# Nanobody design against the acetolactate synthase isozyme 1 small subunit

The target is the small subunit of acetolactate synthase isozyme 1: MQKQHDNVILELTVRNHPGVMTHVCGLFARRAFNVEGILCLPIQGSEHSRIWLLVNDDQRLEQMMAQIDKLEDVTNVARNQSDPTMFNKIAVFFE

The starting nanobody, numbered sequentially rather than by an antibody scheme: QVQLQESGGGLVQAGGSLRLSCAASGNTYDTYLMGWYRQAPGKEREFVAAILYDGRTKYADSVKGRFTISRDNAKNTVYLQMNSLKPEDTAVYYCASILYDYWGQGTQVTVSS

Here is the predicted structure of the unmutated complex.
């Protein structure tokens, strides 16, 4: 059973450019770092989007955040800014 | 950080209506999932209604058919239309940014018989 209480939510602010999601997900894939959930929503009135990534609390996470921050279209990376149960709260709208 | 301010509470007779407003200011990108909660004296805070950025809604069973949540994204404001009010709806009503666990200060609704 997956340990949901050990999960971390990363918040990315990204430019709305083609391929940004592919680049973000590719970093995780190349390091065999599983992403348990992804939410991408536009930032109203902006050419940017917010991406939330649900990932395991792994010792590699700080290095991963540094690599994400180096991507051309990523303007900000933060962790644990949102309610840690947000994916459960959002899921009720996709019944 | 988003700042939330509720308004529209007051005293109303049973069967009456009130419309609550929740104005969001500051960093408003934290408003993707907004909601109303309420807390009566001596009781735990309970969920009332929620609305997603695209207009999809959810309601507690106790308010379905009587309450309607809506939003105006241009004004960064969320509304709760409360109809057919009952004395058991008496509570402090809180607006919340649910994904970030931000709360307003609350507005009192009192329904008299």

All structures and binding effects here are computed predictions, not experimental measurements.

## 1. K58A

What happens when K58, in the binder's CDR2, becomes alanine?

Predicted binding stays about the same, and the starting design is kept. The lysine rests against target F93, while alanine touches both target V92 and F93, and binder F47 also meets target V92. The long, charged side chain seems dispensable in this setting.

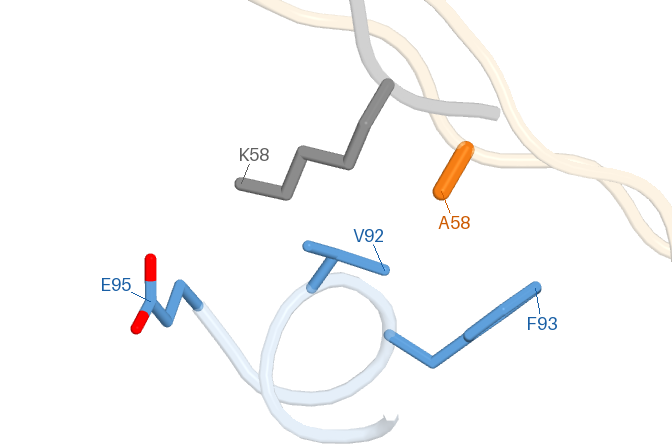
K58A beside target V92, F93 and E95, with the old side chain gray, the new one orange and target residues blue. Throughout, dashed lines are the polar contacts of just the one model drawn; the text counts only contacts that most of the models share.

## 2. L99P

How does proline fare in place of L99 in the binder's CDR3?

The variant is a poorer predicted binder. Leucine lies against target M86 and I90 and forms a backbone hydrogen bond with target D83. The variant cannot be placed reliably, so lost packing or a stiffened loop are only possible explanations.

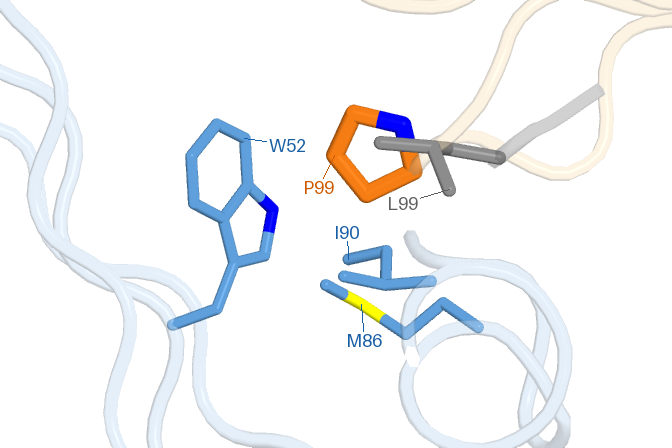
L99P with target W52, M86 and I90.

## 3. L99D

What does aspartate do at the same position?

The modelled interaction gets much weaker, and again no reliable binding geometry emerges. Leucine's partners, target M86 and I90, are nonpolar, so a carboxylate here would probably give up its water without compensation.

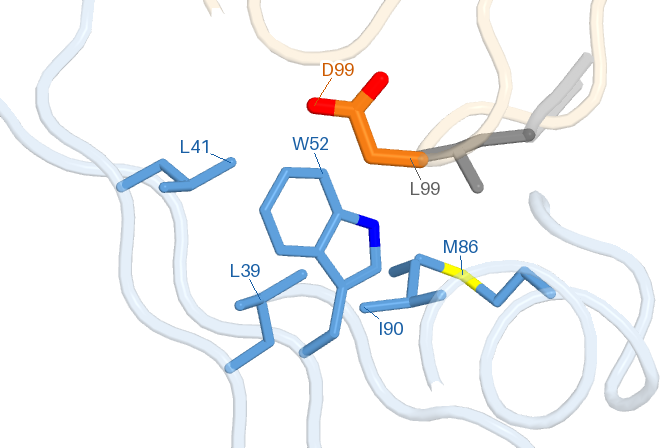
L99D with target L39, L41, W52, M86 and I90.

## 4. D30E

Does lengthening the binder's D30, in CDR1, by one carbon matter?

The variant is predicted to bind better and becomes the best design so far. Neither acid contacts the target steadily, so local contacts do not explain the gain. Elsewhere, binder Y32 loses its hydrogen bond to target P42 but meets target L39 and I90, binder R56 reaches target F94, and binder D101 is no longer near the like-charged target D83. The effect may be indirect.

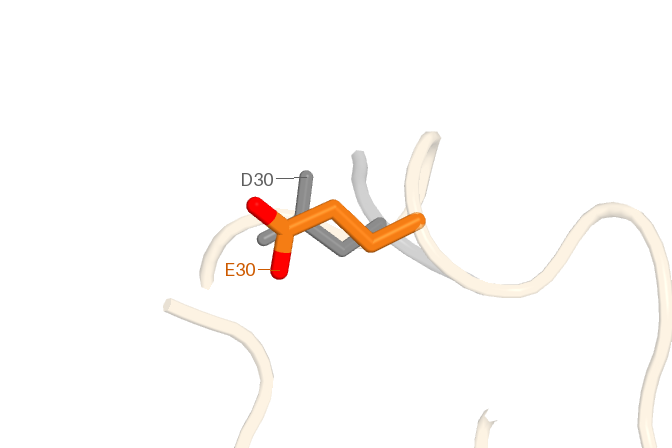
D30E, with no target residue close enough to draw.

## 5. L33Y, T57H and Y100F

With E30 in place, what follows from making L33Y, T57H and Y100F together, one in each CDR?

The calculation disfavors the combination. Binder Y33 keeps leucine's contact with target F93 and adds target K89 and I90, with a hydrogen bond to the K89 backbone. Position 57 stays marginal. Binder F100, lacking a hydroxyl, loses the hydrogen bonds to target E11 and W52. That is a plausible cost, but the changes cannot be judged separately.

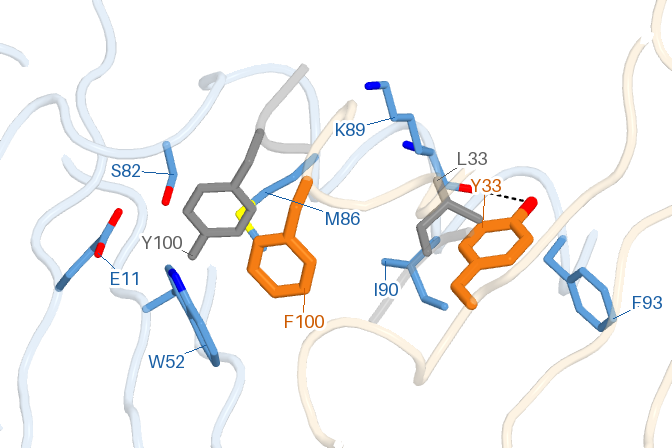
Y100F and L33Y with target E11, W52, S82, M86, K89, I90 and F93.

## 6. Y53R

How does arginine compare with the binder's Y53 in CDR2?

It makes a poorer predicted binder. Tyrosine leans on target L41, whereas arginine hydrogen-bonds to target Q44. Binder L52 also loses target I90. The new polar bond apparently does not repay the lost nonpolar contact.

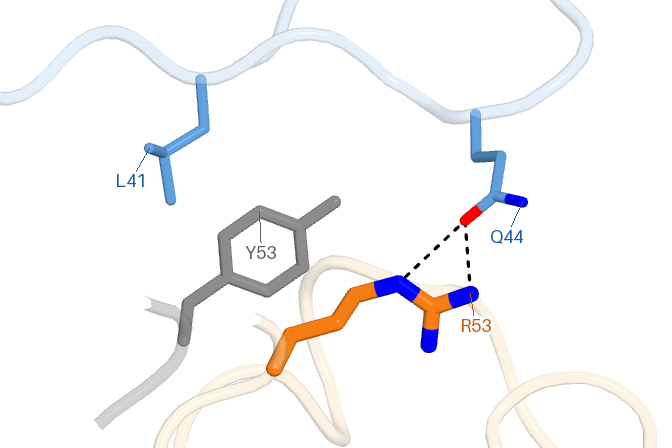
Y53R with target L41 and Q44.

## 7. K58A

What does K58A do now that the binder carries E30?

This time the modelled interaction gets weaker. In the best design so far, lysine touches both target V92 and F93, and alanine keeps only F93. Binder R56 also loses target F93. The effect of a change can evidently depend on the surrounding sequence.

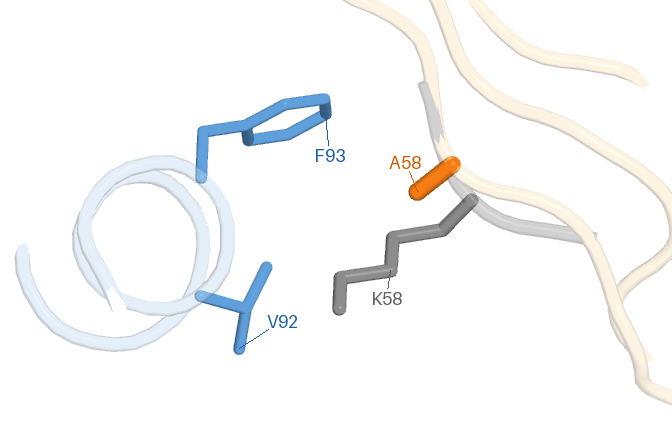
K58A with target V92 and F93.

## 8. T57P

What is the effect of proline at the binder's T57 in CDR2?

Predicted binding is essentially unchanged, and the change is not kept. Both residues only graze target F93. This position at the edge of the interface seems to tolerate proline's constrained backbone.

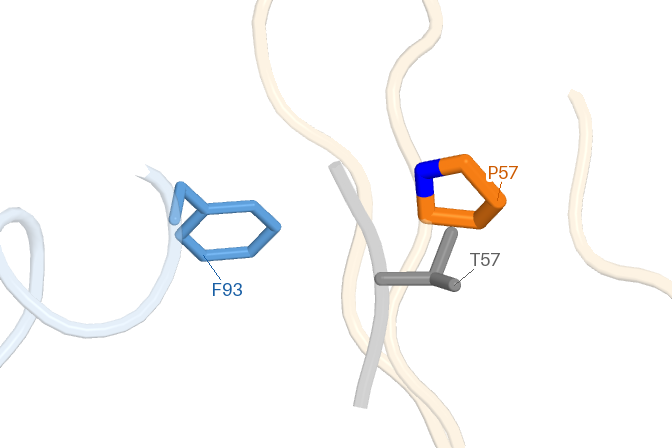
T57P with target F93.

## 9. I98T

How does the binder respond when I98, in CDR3, becomes threonine?

It is predicted to bind worse. Both side chains merely brush target D83 and K89, so direct contacts explain little. The cost may lie elsewhere: binder Y32 and L52 lose target I90, and binder D101 approaches the negatively charged target D83.

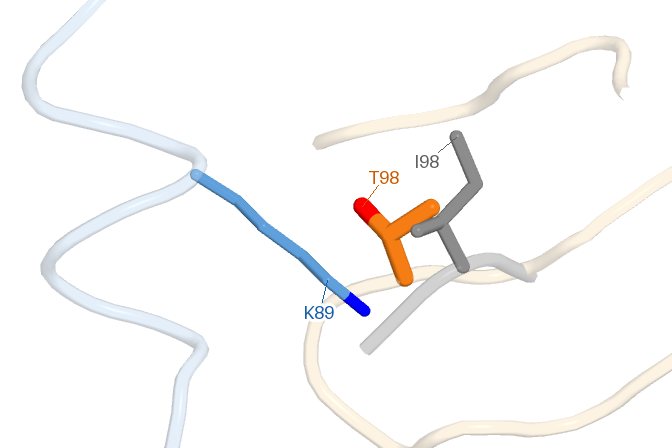
I98T with target K89.

## 10. L99A

What happens when alanine replaces the binder's L99?

The change is disfavored by the calculation. In the best design so far, leucine contacts target M86, K89 and I90 and bonds to the backbone of target D83. Alanine keeps only a faint touch on target M86. Leucine's bulk probably both covers this patch and helps hold the backbone in place.

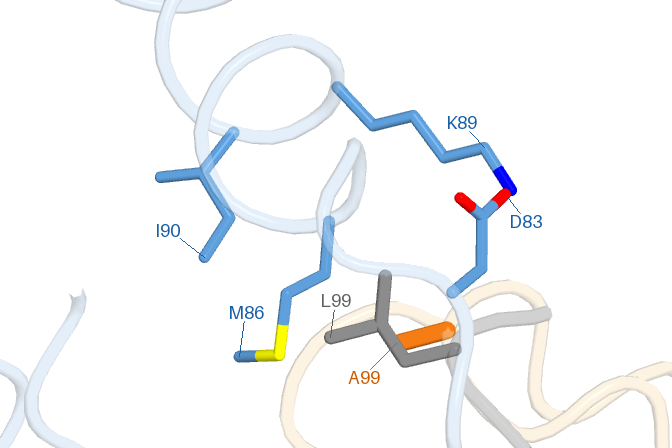
L99A with target D83, M86, K89 and I90.

## 11. L52V

How does valine compare with the binder's L52 in CDR2?

The variant is a far poorer predicted binder. Leucine spans target I90, F93 and F94, but valine reaches only F93, and binder Y32 loses target L39 and I90. Valine is also hydrophobic, which suggests that reach matters here.

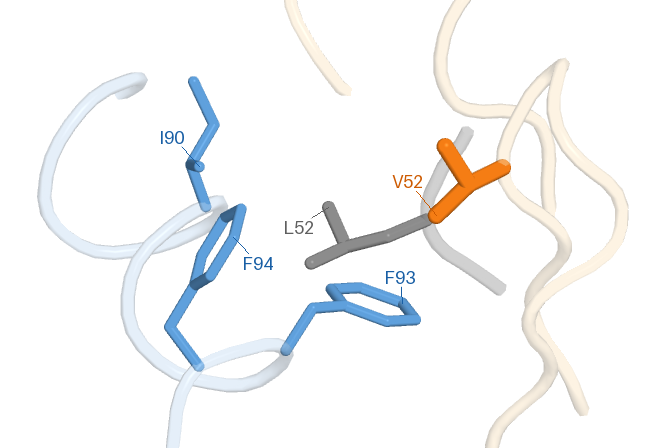
L52V with target I90, F93 and F94.

## 12. Y32H, L99Y and Y100W

What results from combining Y32H, L99Y and Y100W in the binder?

Predicted binding is far worse. The original residues together cover much of the site, including target L39, L41, M86, I90 and E11. The variant has no dependable placement, so its contacts are unknown. Larger rings may crowd CDR3, but no single change can be blamed.

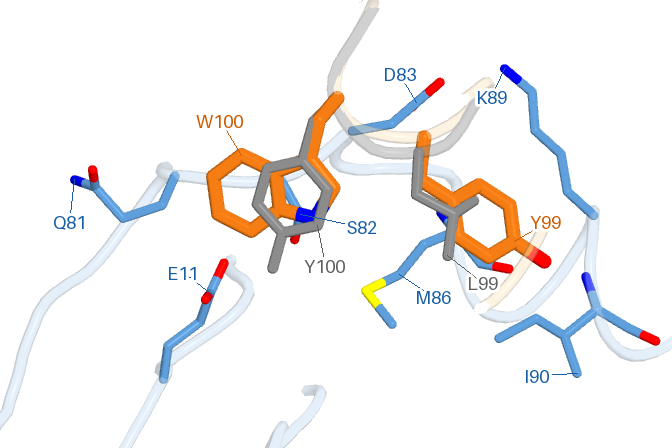
L99Y and Y100W, laid onto the earlier design's pose, with target E11, Q81, S82, D83, M86, K89 and I90.

## 13. Y100N

What does asparagine do in place of the binder's Y100?

The modelled interaction weakens greatly. Tyrosine hydrogen-bonds to target E11 and W52 while lying against target Q81 and S82. Asparagine only skims target W52. Its amide can form hydrogen bonds, but it probably falls short of these partners and has no ring to pack.

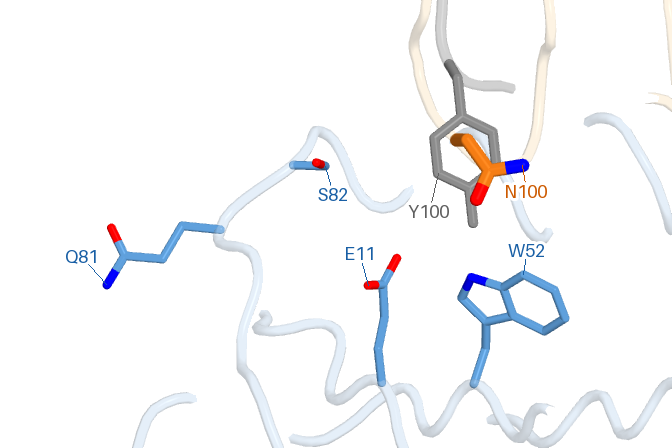
Y100N with target E11, W52, Q81 and S82.

## 14. I98F

How does phenylalanine fare at the binder's I98?

The variant is predicted to bind worse. Isoleucine hardly meets target K89, whereas phenylalanine presses against it and adds a backbone hydrogen bond. However, binder Y32 and L52 lose target I90, and binder D101 nears target D83, just as with I98T. Isoleucine may matter mainly for how the loops sit.

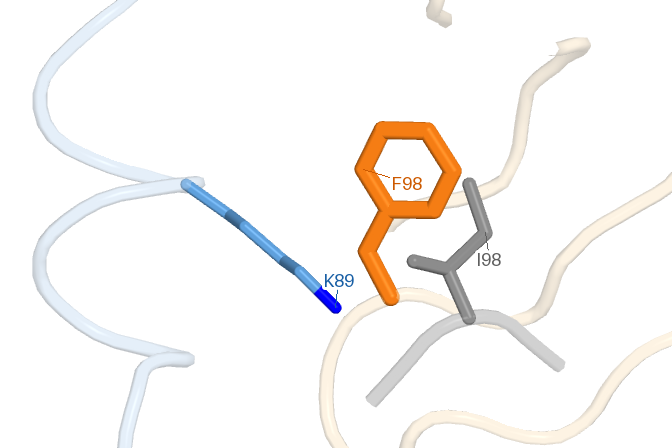
I98F with target K89.

## 15. L99K

What happens with lysine at the binder's position 99?

The calculation strongly disfavors it. Lysine keeps the backbone bond to target D83 and forms a salt bridge with target E11, but gives up leucine's contacts with target M86, K89 and I90, and the binder shifts. Opposite charges have now both fared badly here, pointing to a need for nonpolar packing.

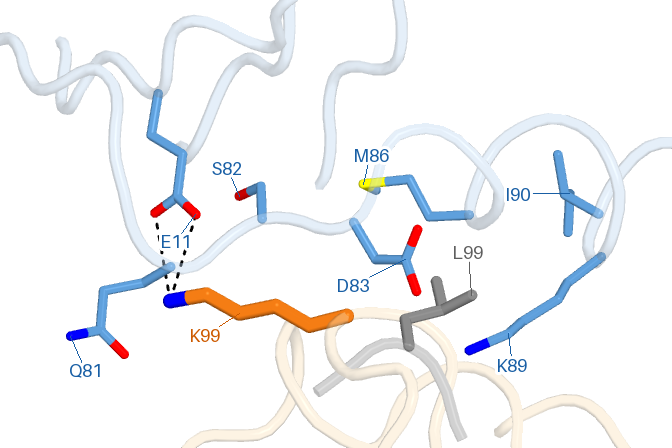
L99K with target E11, Q81, S82, D83, M86, K89 and I90.

## 16. Y29K

What does lysine do in place of the binder's Y29 in CDR1?

The result is a poorer predicted binder. Tyrosine lies against target R50 and W52. Lysine gains a salt bridge to target E11, but loses target W52 and brings its positive charge near target R50. Repulsion and lost aromatic contact probably outweigh the new ion pair.

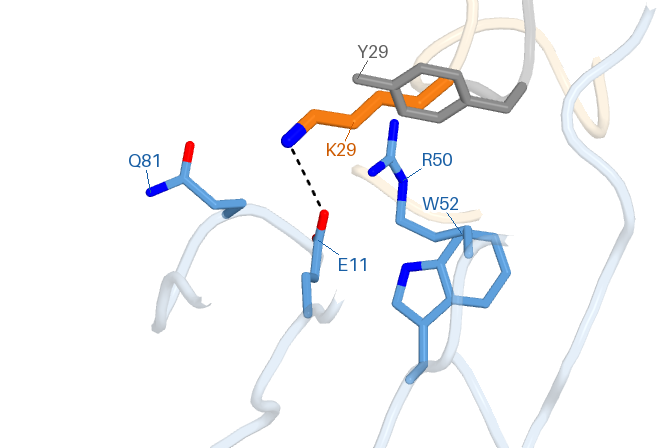
Y29K with target E11, R50, W52 and Q81.

## 17. L33F, T57P and K58A

What results from combining L33F, T57P and K58A in the binder?

The modelled interaction gets stronger, and all three changes join E30 in the best design so far. Where binder L33 meets only target F93, F33 also reaches target L39, L41 and I90. Positions 57 and 58 keep their contacts. The binder shifts, and its Y32 leaves target L39 and I90 and hydrogen-bonds to the backbone of target P42 and Q44. Neither T57P nor K58A helps alone, which hints at a role for the new ring, but L33F is not tested by itself and the gain belongs to the combination.

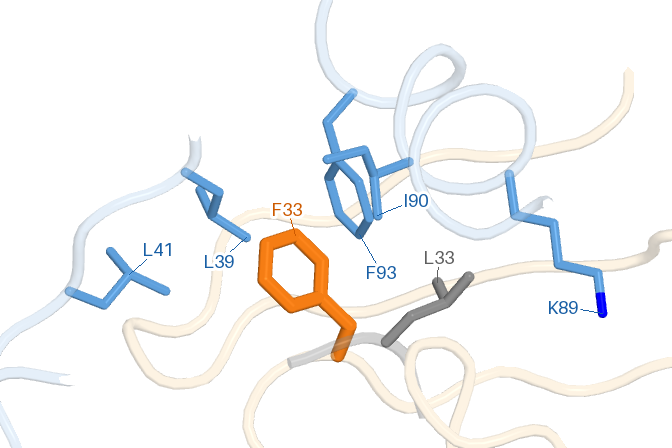
L33F with target L39, L41, K89, I90 and F93.

## 18. L52F, I98T and L99P

How does this updated binder respond to L52F, I98T and L99P together?

It is predicted to bind worse. Binder F52 keeps target F93 and adds target L41, while position 98 trades target K89 for M86 and I90. Binder P99 retains leucine's current contacts with target W52 and M86, and even the backbone bond to target D83. Binder Y29, however, loses target R50 and W52, so the cost may arise away from the changed residues.

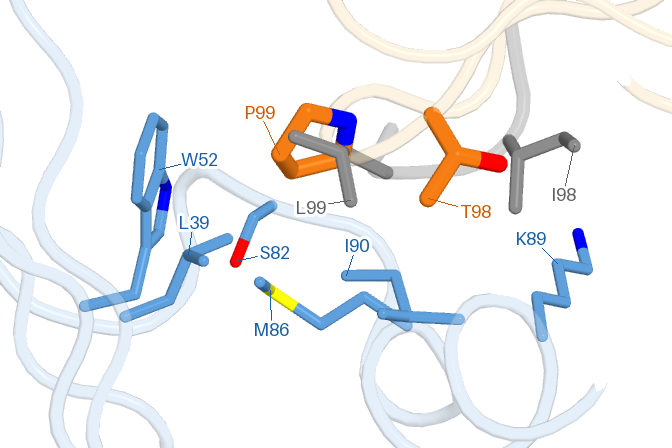
L99P and I98T with target L39, W52, S82, M86, K89 and I90.

## 19. L52F

What does L52F do on its own?

The variant is a better predicted binder, and the change is kept. Binder L52 now touches only target F93, whereas phenylalanine bridges target F93 and L41, although binder Y53 loses target L41. Together with L52V, this suggests that nonpolar reach pays here. It also implicates I98T, L99P or both in the previous variant's loss.

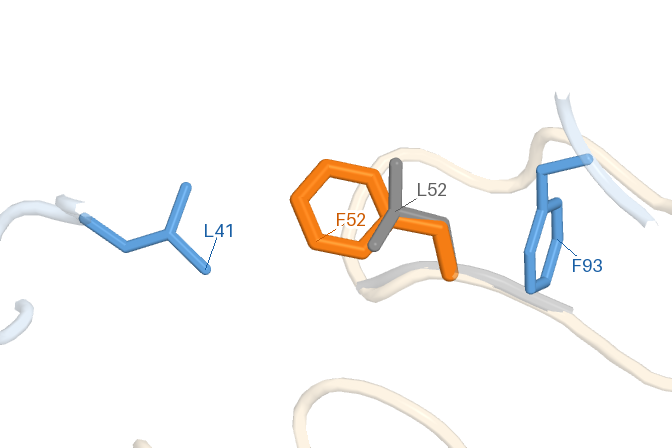
L52F with target L41 and F93.

## The resulting design

The best design overall carries D30E, L33F, L52F, T57P and K58A, and is predicted to bind far better than the start, with a confidently modelled interface.

Its sequence is: QVQLQESGGGLVQAGGSLRLSCAASGNTYETYFMGWYRQAPGKEREFVAAIFYDGRPAYADSVKGRFTISRDNAKNTVYLQMNSLKPEDTAVYYCASILYDYWGQGTQVTVSS

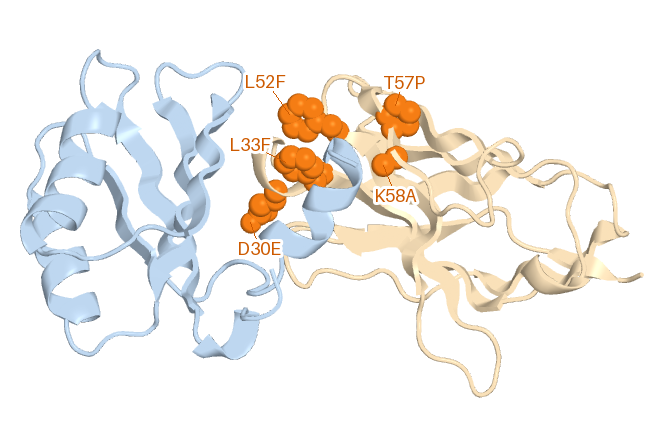
The final complex, with the target pale blue, the binder pale orange and side chains that differ from the start as orange spheres.

## What this target wants from a binder

The predictions favor large nonpolar side chains over the patch formed by target L39, L41, I90 and F93. Phenylalanine suits binder position 52, and also position 33 when accompanied by P57 and A58. In CDR3 they favor I98, leucine at 99 against target W52 and M86 with a backbone bond to target D83, and tyrosine at 100 to hydrogen-bond with target E11 and W52. Binder Y29, Y32 and Y53 cover the region around target L41 to Q44, R50 and W52, and binder E30 is favored without any steady contact.

The calculations argue against shortening binder positions 52, 99 or 100, placing a charge or proline at 99, or replacing I98 with threonine or phenylalanine. They also disfavor trading packing at 29, 53 or 99 for a charged side chain, even one that gains a salt bridge or hydrogen bond.